# Designing a minibinder against phloem protein 2

Target, phloem protein 2: MGQLEVYVVEGKNIKDTDIAGQADPYVELWFEQNKKKRTEARNNTLTPVWDTRFRFPVNPASDKILHLRLSDDDVGADEVIGKVDLDISNIYKDLYEEKWVHLPAKNQTSDGEIRLVLEYFP

Starting binder: NEEEELRSNERKFLFILRVAEYLYNKVAAKGKKTEKDYKFMEKLGELLIKFVEEYSKAPPEDKEEVLKKYAKELAELAKEYMSQ

Backbone model:
């Protein structure tokens, strides 16, 4: 049992859906769906800077997939821009990882990347 | 760019210090400590001293390798201690 800190730094190459190009992007992340965490949305930008750090208790034997969802916070209804199931199992050996993570959507033109920093405290 | 790389290395350096401190404090907070607990705390201290020295002496282009080396050594030390 240890602690994983996930630092959700920023996004780039975010492709809004078909409406006016106005995105208020935010990121959701979880190991267990009933314990989702999310950033604040960043108003009207395709290059958001969230600078938000989350802490998860983790078991290296079982907590190997971090779920990420990038969404557009809208007045009517939020839309999913992209999502990924990220294999983070190397963090238990390496302790630290920083990378751009691609979050594909169902359509071929959706693209969104998030810069994450993962920090594991054994 | 070079400024961003320097800031990234500084963050990783500080992170490794935080992990070592976290692990030390976690063991130090135990009410009754075993010989393995004391030896682990001693090894953490020795590792940290070597890390700071090697990082300080390394030229900028080599600092990232030093960071990767000591992150893995710290991870291995923690894993060894917890597997007992």
């Amino acid at each position: 049992m240890g602690q994983l800190e996930v630092y959700v730094v920023e996004g780039k190459n975010i492709k809004d859906t078909d409406i006016a190009g106005q995105a208020d992007p935010y990121v959701e992340l979880w190991f267990e769906q009933n314990k989702k965490k999310r950033t604040e949305a960043r108003n009207n930008t395709l290059t958001p800077v969230w600078d938000t750090r989350f802490r998860f208790p983790v078991n290296p034997a079982s907590d190997k997939i971090l779920h990420l969802r990038l969404s557009d916070d809208d007045v009517g209804a939020d839309e999913v821009i992209g999502k990924v199931d990220l294999d983070i199992s190397n963090i238990y050996k390496d302790l630290y990882e920083e990378k751009w993570v691609h979050l594909p959507a169902k359509n071929q033109t959706s693209d969104g990347e998030i810069r994450l920093v993962l920090e594991y405290f054994p | 760019n070079e400024e961003e790389e320097l800031r990234s290395n500084e963050r990783k350096f500080l992170f490794i210090l935080r992990v070592a401190e976290y692990l030390y404090n976690k063991v130090a907070a135990k009410g009754k400590k075993t010989e393995k607990d004391y030896k682990f705390m001693e090894k953490l201290g020795e590792l940290l001293i070597k890390f700071v020295e090697e990082y300080s002496k390394a030229p900028p282009e080599d600092k990232e390798e030093v960071l990767k080396k000591y992150a893995k050594e710290l991870a291995e030390l923690a894993k060894e201690y917890m597997s007992q």

All structures and binding outcomes here are computed, and none has been tested by experiment.

## Mutant 1

Problem: The starting binder is the reference. What does valine in place of Glu4, in helix 1, do?

Solution: Predicted binding is essentially unchanged, so the reference stays. Neither side chain holds a steady contact with the target. Elsewhere, helix 1 gains contacts and helix 3 loses some.

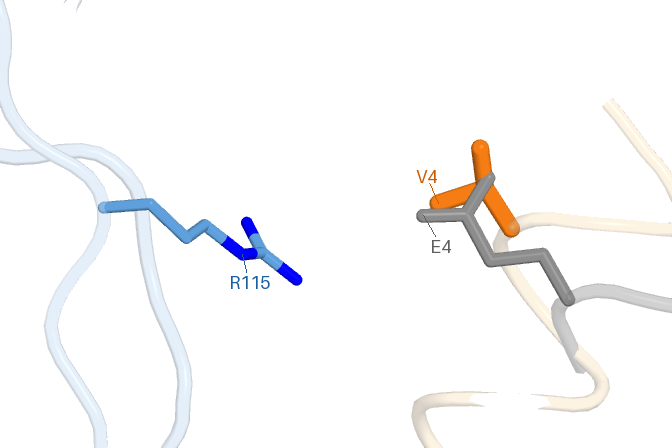
Valine in place of binder Glu4 near target Arg115, with the old side chain gray, the new orange and target residues blue. Dashes in these pictures mark polar contacts in a single prediction; the text counts only contacts that most of the models share.

## Mutant 2

Problem: How does phenylalanine in place of Leu74, in binder helix 3, fare?

Solution: It performs like the reference in silico and is not kept. Leucine rests against target Leu95, while the ring finds no lasting partner, suggesting that this contact is dispensable.

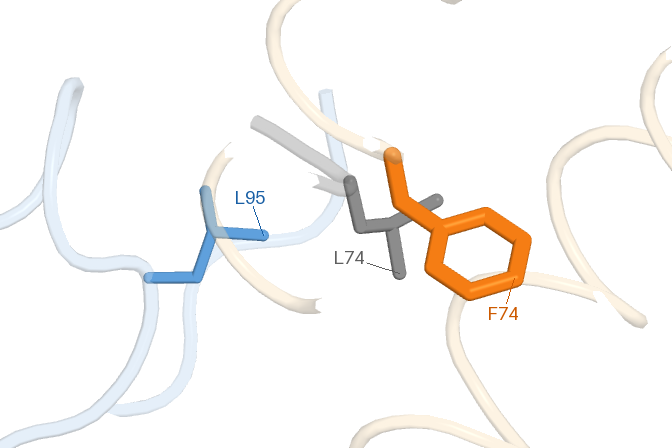
Phenylalanine in place of binder Leu74, with target Leu95.

## Mutant 3

Problem: What follows from isoleucine in place of Ala75, in binder helix 3?

Solution: The mutation is predicted to diminish binding and is dropped. Alanine touches target Lys93 and Leu95; isoleucine touches Asp94 and Leu95. Binder Leu74 and Ala78 lose their contacts, so the added bulk may push the helix away.

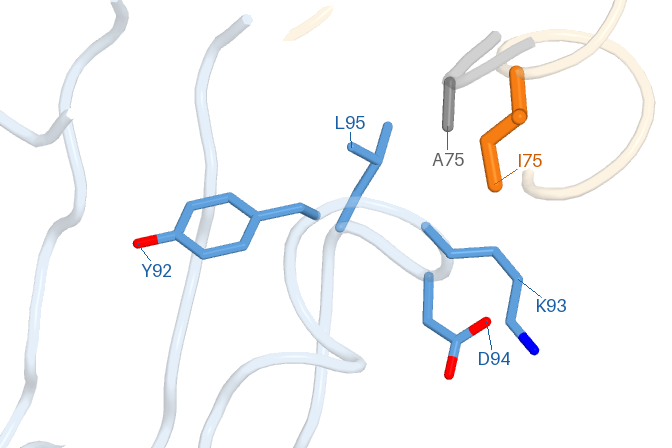
Isoleucine in place of binder Ala75, with target Lys93, Asp94 and Leu95.

## Mutant 4

Problem: What about serine in place of Arg11, in binder helix 1?

Solution: Predicted binding holds level, and the reference stays. Serine gives up a salt bridge to target Glu98 but also removes a positive charge near target Arg115, effects that may offset each other.

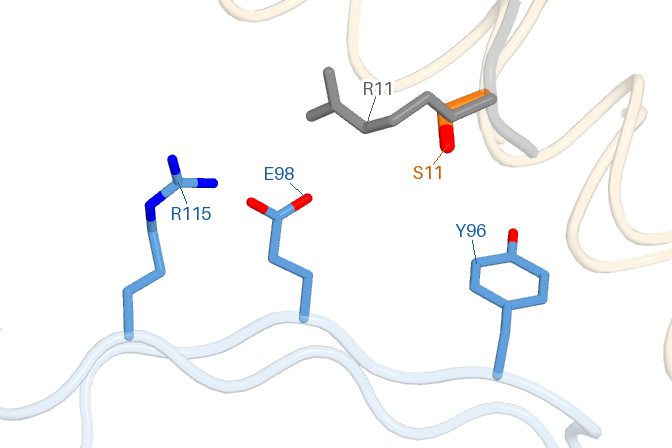
Serine in place of binder Arg11, with target Glu98 and Arg115.

## Mutant 5

Problem: How does aspartate in place of Leu23, in binder helix 1, affect the complex?

Solution: It is predicted to destabilize the complex severely and is discarded. Leucine lies against target Pro122, whereas the mutant cannot be docked reliably. A charge probably suits this nonpolar contact poorly.

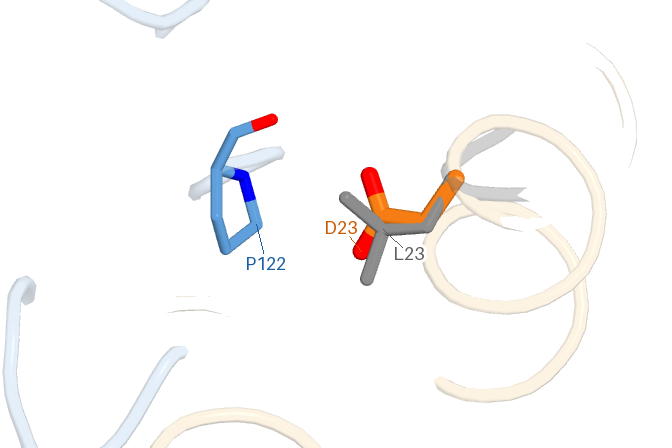
Aspartate in place of binder Leu23, overlaid on the reference pose, with target Pro122.

## Mutant 6

Problem: What does alanine in place of Lys12, in binder helix 1, do?

Solution: Predicted binding is improved, making this the new reference. Both residues touch target Tyr96, but the smaller one may let the helix settle closer. Binder Ser8 gains a hydrogen bond to target Glu98, while binder Arg11 and Tyr22 meet target Tyr7 and Pro122, respectively. Helix 3 loses some packing.

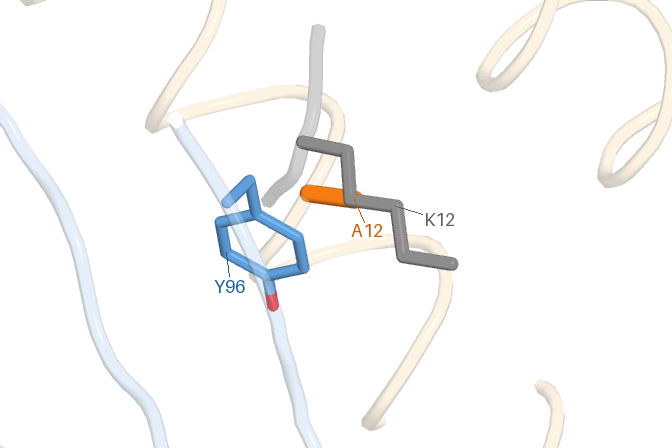
Alanine in place of binder Lys12, with target Tyr96.

## Mutant 7

Problem: How does arginine in place of Leu23, in binder helix 1, fare?

Solution: It badly underperforms in silico and is rejected. Leucine's contact with target Pro122 gives way to an uncertain binding mode. With both charges faring poorly, this position appears to need a nonpolar side chain.

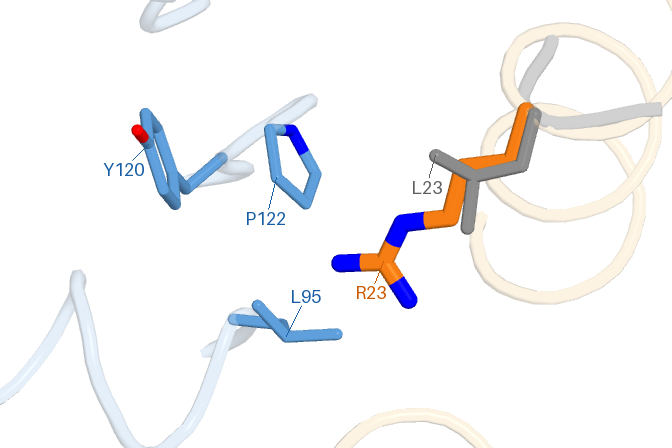
Arginine in place of binder Leu23, overlaid on the reference pose, with target Leu95, Tyr120 and Pro122.

## Mutant 8

Problem: What follows from glutamine in place of Arg11, in binder helix 1?

Solution: Predicted binding is sharply reduced, with no dependable pose, so the reference stays. Arginine here pairs with target Glu98 and leans on Tyr7. Serine was tolerated before Ala12 arrived, so arginine may matter more now, though the contacts cannot settle this.

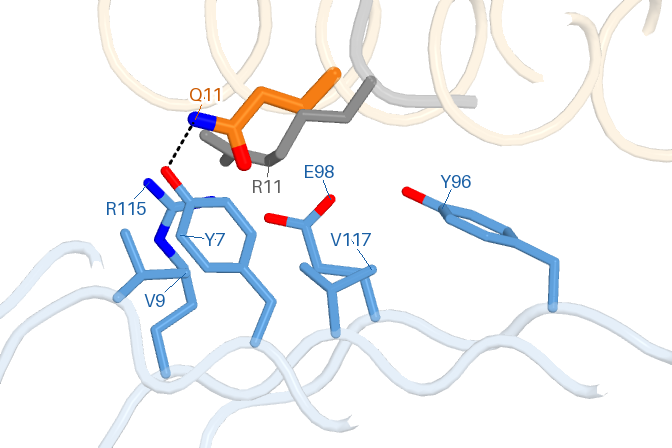
Glutamine in place of binder Arg11, with target Tyr7, Glu98 and Arg115.

## Mutant 9

Problem: What about glycine in place of Ala20, in binder helix 1?

Solution: The mutation is computed to be neutral and is not kept. Neither residue engages the target, and glycine's usual cost to a helix is not apparent.

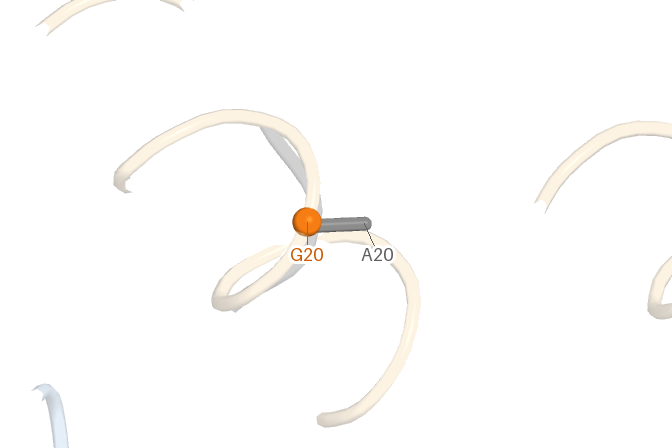
Glycine in place of binder Ala20, with no target residue near enough to show.

## Mutant 10

Problem: What does phenylalanine in place of Tyr22, in binder helix 1, do?

Solution: Predicted binding is about the same, so tyrosine stays. The ring still meets target Phe121 but loses both its packing and its backbone hydrogen bond with target Pro122. The hydroxyl therefore seems optional.

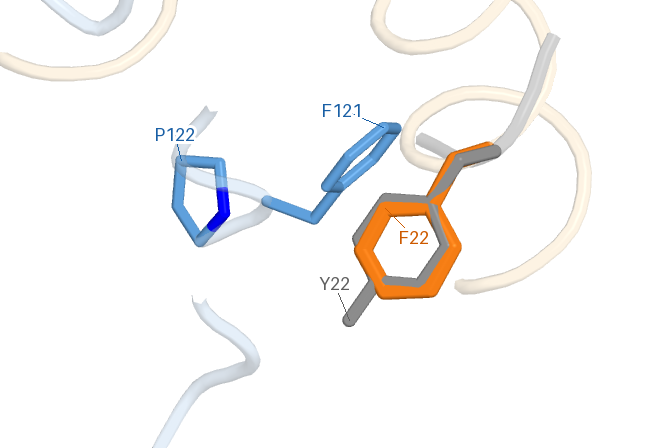
Phenylalanine in place of binder Tyr22, with target Phe121 and Pro122.

## Mutant 11

Problem: How does valine in place of Phe15, in binder helix 1, fare?

Solution: It is computed to be highly unfavorable and is dropped. Phenylalanine spans target Leu95, Tyr96, Glu119 and Phe121; valine reaches only Tyr96 and Glu119. Neighboring contacts rearrange, and binder Arg18 loses its salt bridge to target Glu5. The ring likely anchors the interface.

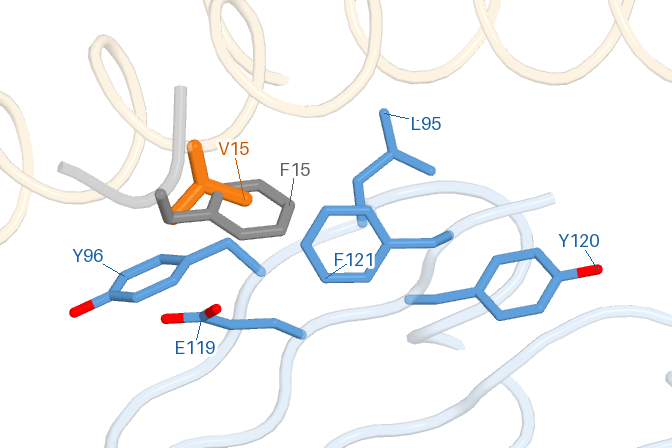
Valine in place of binder Phe15, with target Leu95, Tyr96, Glu119 and Phe121.

## Mutant 12

Problem: What follows from isoleucine in place of Arg18, in binder helix 1?

Solution: The mutant underperforms in silico, leaving the reference intact. Arginine forms salt bridges with target Glu5 and Glu119 and lies against Phe121, apparently outweighing repulsion from target Arg53. Isoleucine merely grazes Phe121, and binder Tyr22 and Lys26 lose their hydrogen bonds to target Pro122.

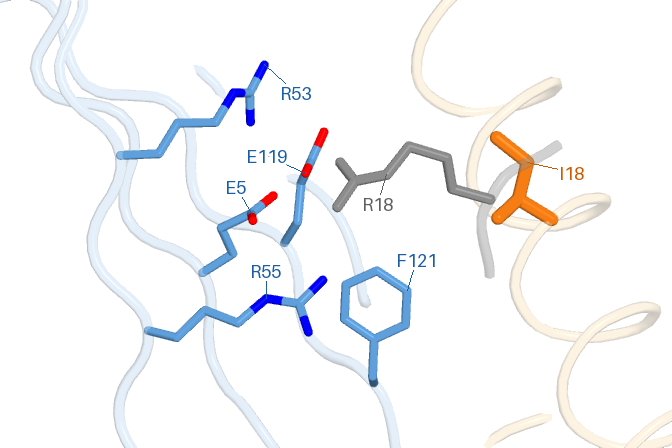
Isoleucine in place of binder Arg18, with target Glu5, Arg53, Glu119 and Phe121.

## Mutant 13

Problem: How does isoleucine in place of Ala78, in binder helix 3, affect the complex?

Solution: It is predicted to boost binding and joins Ala12 in the reference. Alanine no longer makes steady contact, whereas isoleucine reaches target Leu95 and Pro122, probably filling a nonpolar gap.

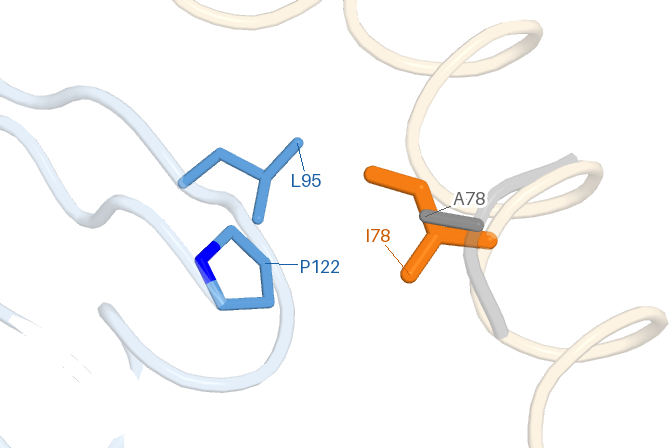
Isoleucine in place of binder Ala78, with target Leu95 and Pro122.

## Mutant 14

Problem: What about valine in place of Tyr22, in binder helix 1?

Solution: Predicted binding is greatly reduced, and the mutation is discarded. Valine loses tyrosine's contact with target Phe121 and hydrogen bond to Pro122, and binder Lys26 also releases Pro122. Since phenylalanine was tolerated, the ring seems to be what counts.

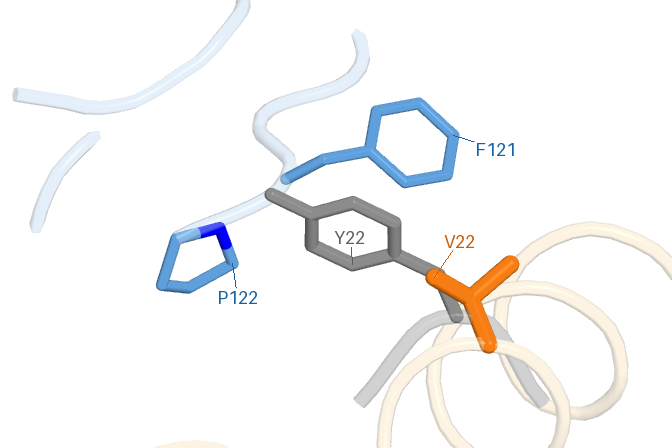
Valine in place of binder Tyr22, with target Phe121 and Pro122.

## Mutant 15

Problem: What does glutamate in place of Arg11, in binder helix 1, do?

Solution: It is predicted to destabilize the complex strongly and is rejected. No reliable pose emerges. Glutamate could repel arginine's partner, target Glu98, but neutral glutamine also fares badly, so losing arginine's salt bridge and its contact with target Tyr7 may suffice.

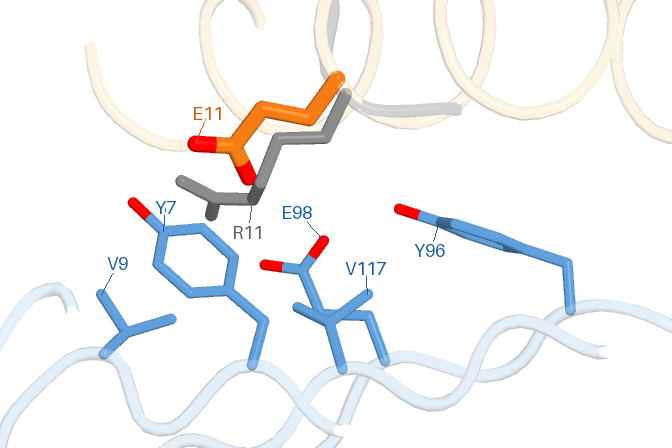
Glutamate in place of binder Arg11, overlaid on the reference pose, with target Tyr7 and Glu98.

## Mutant 16

Problem: How does phenylalanine in place of Val19, in binder helix 1, fare?

Solution: The mutation is computed to be unfavorable, so valine stays. The ring keeps valine's contact with target Phe121 and adds Leu95 and Pro122. However, binder Ala75 loses target Leu95 and binder Ile78 loses target Pro122, suggesting that the ring crowds out helix 3.

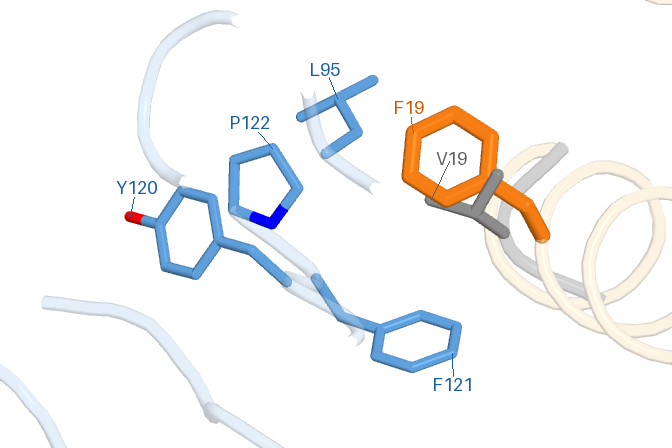
Phenylalanine in place of binder Val19, with target Leu95, Phe121 and Pro122.

## Mutant 17

Problem: What follows from isoleucine in place of Ala71, in binder helix 3?

Solution: The mutant outperforms the reference in silico and replaces it. Alanine only brushes target Leu95, while isoleucine sits against target Tyr96, plausibly burying more nonpolar surface.

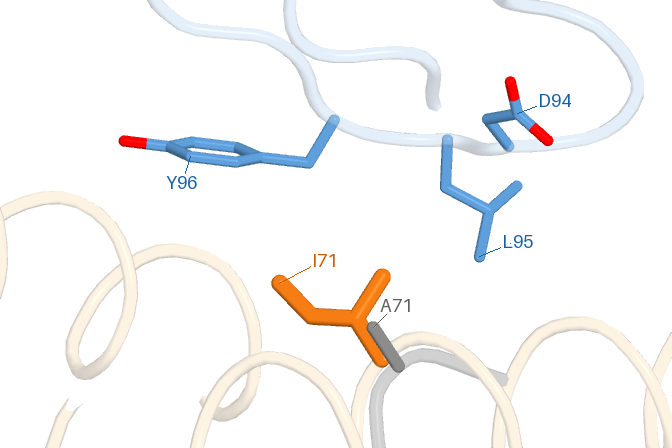
Isoleucine in place of binder Ala71, with target Asp94, Leu95 and Tyr96.

## What the target wants

The best design carries Ala12, Ile71 and Ile78, and is predicted to bind far better than the starting binder, with a confidently modelled interface.

Final binder: NEEEELRSNERAFLFILRVAEYLYNKVAAKGKKTEKDYKFMEKLGELLIKFVEEYSKAPPEDKEEVLKKYIKELAELIKEYMSQ

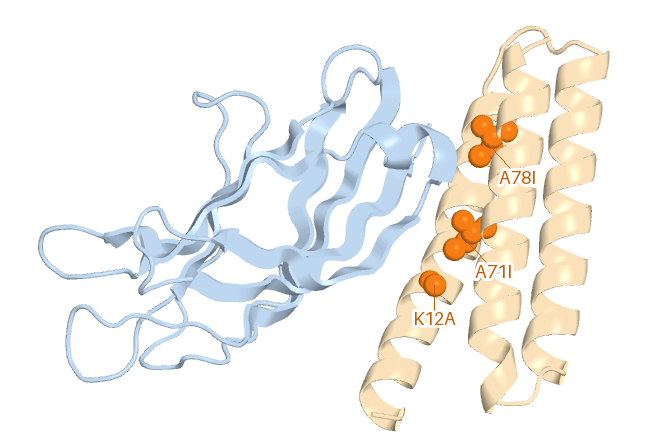
The final complex, with the target pale blue, the binder pale orange and the mutated side chains as orange spheres.

The predictions favor covering the nonpolar patch of target Leu95, Tyr96, Phe121 and Pro122. On binder helix 1, that means aromatic rings at positions 15 and 22, leucine at 23, and compact side chains at 12 and 19. Helix 3 benefits from isoleucine at 71 and 78, where alanine falls short of the surface.

Around this patch, the predictions favor binder Arg18 for target Glu5 and Glu119 and, with Ala12 present, binder Arg11 for target Glu98. They disfavor a charge at binder position 23, valine at 15 or 22, and extra bulk at 19 or 75, where a larger side chain seems to displace its neighbors' contacts.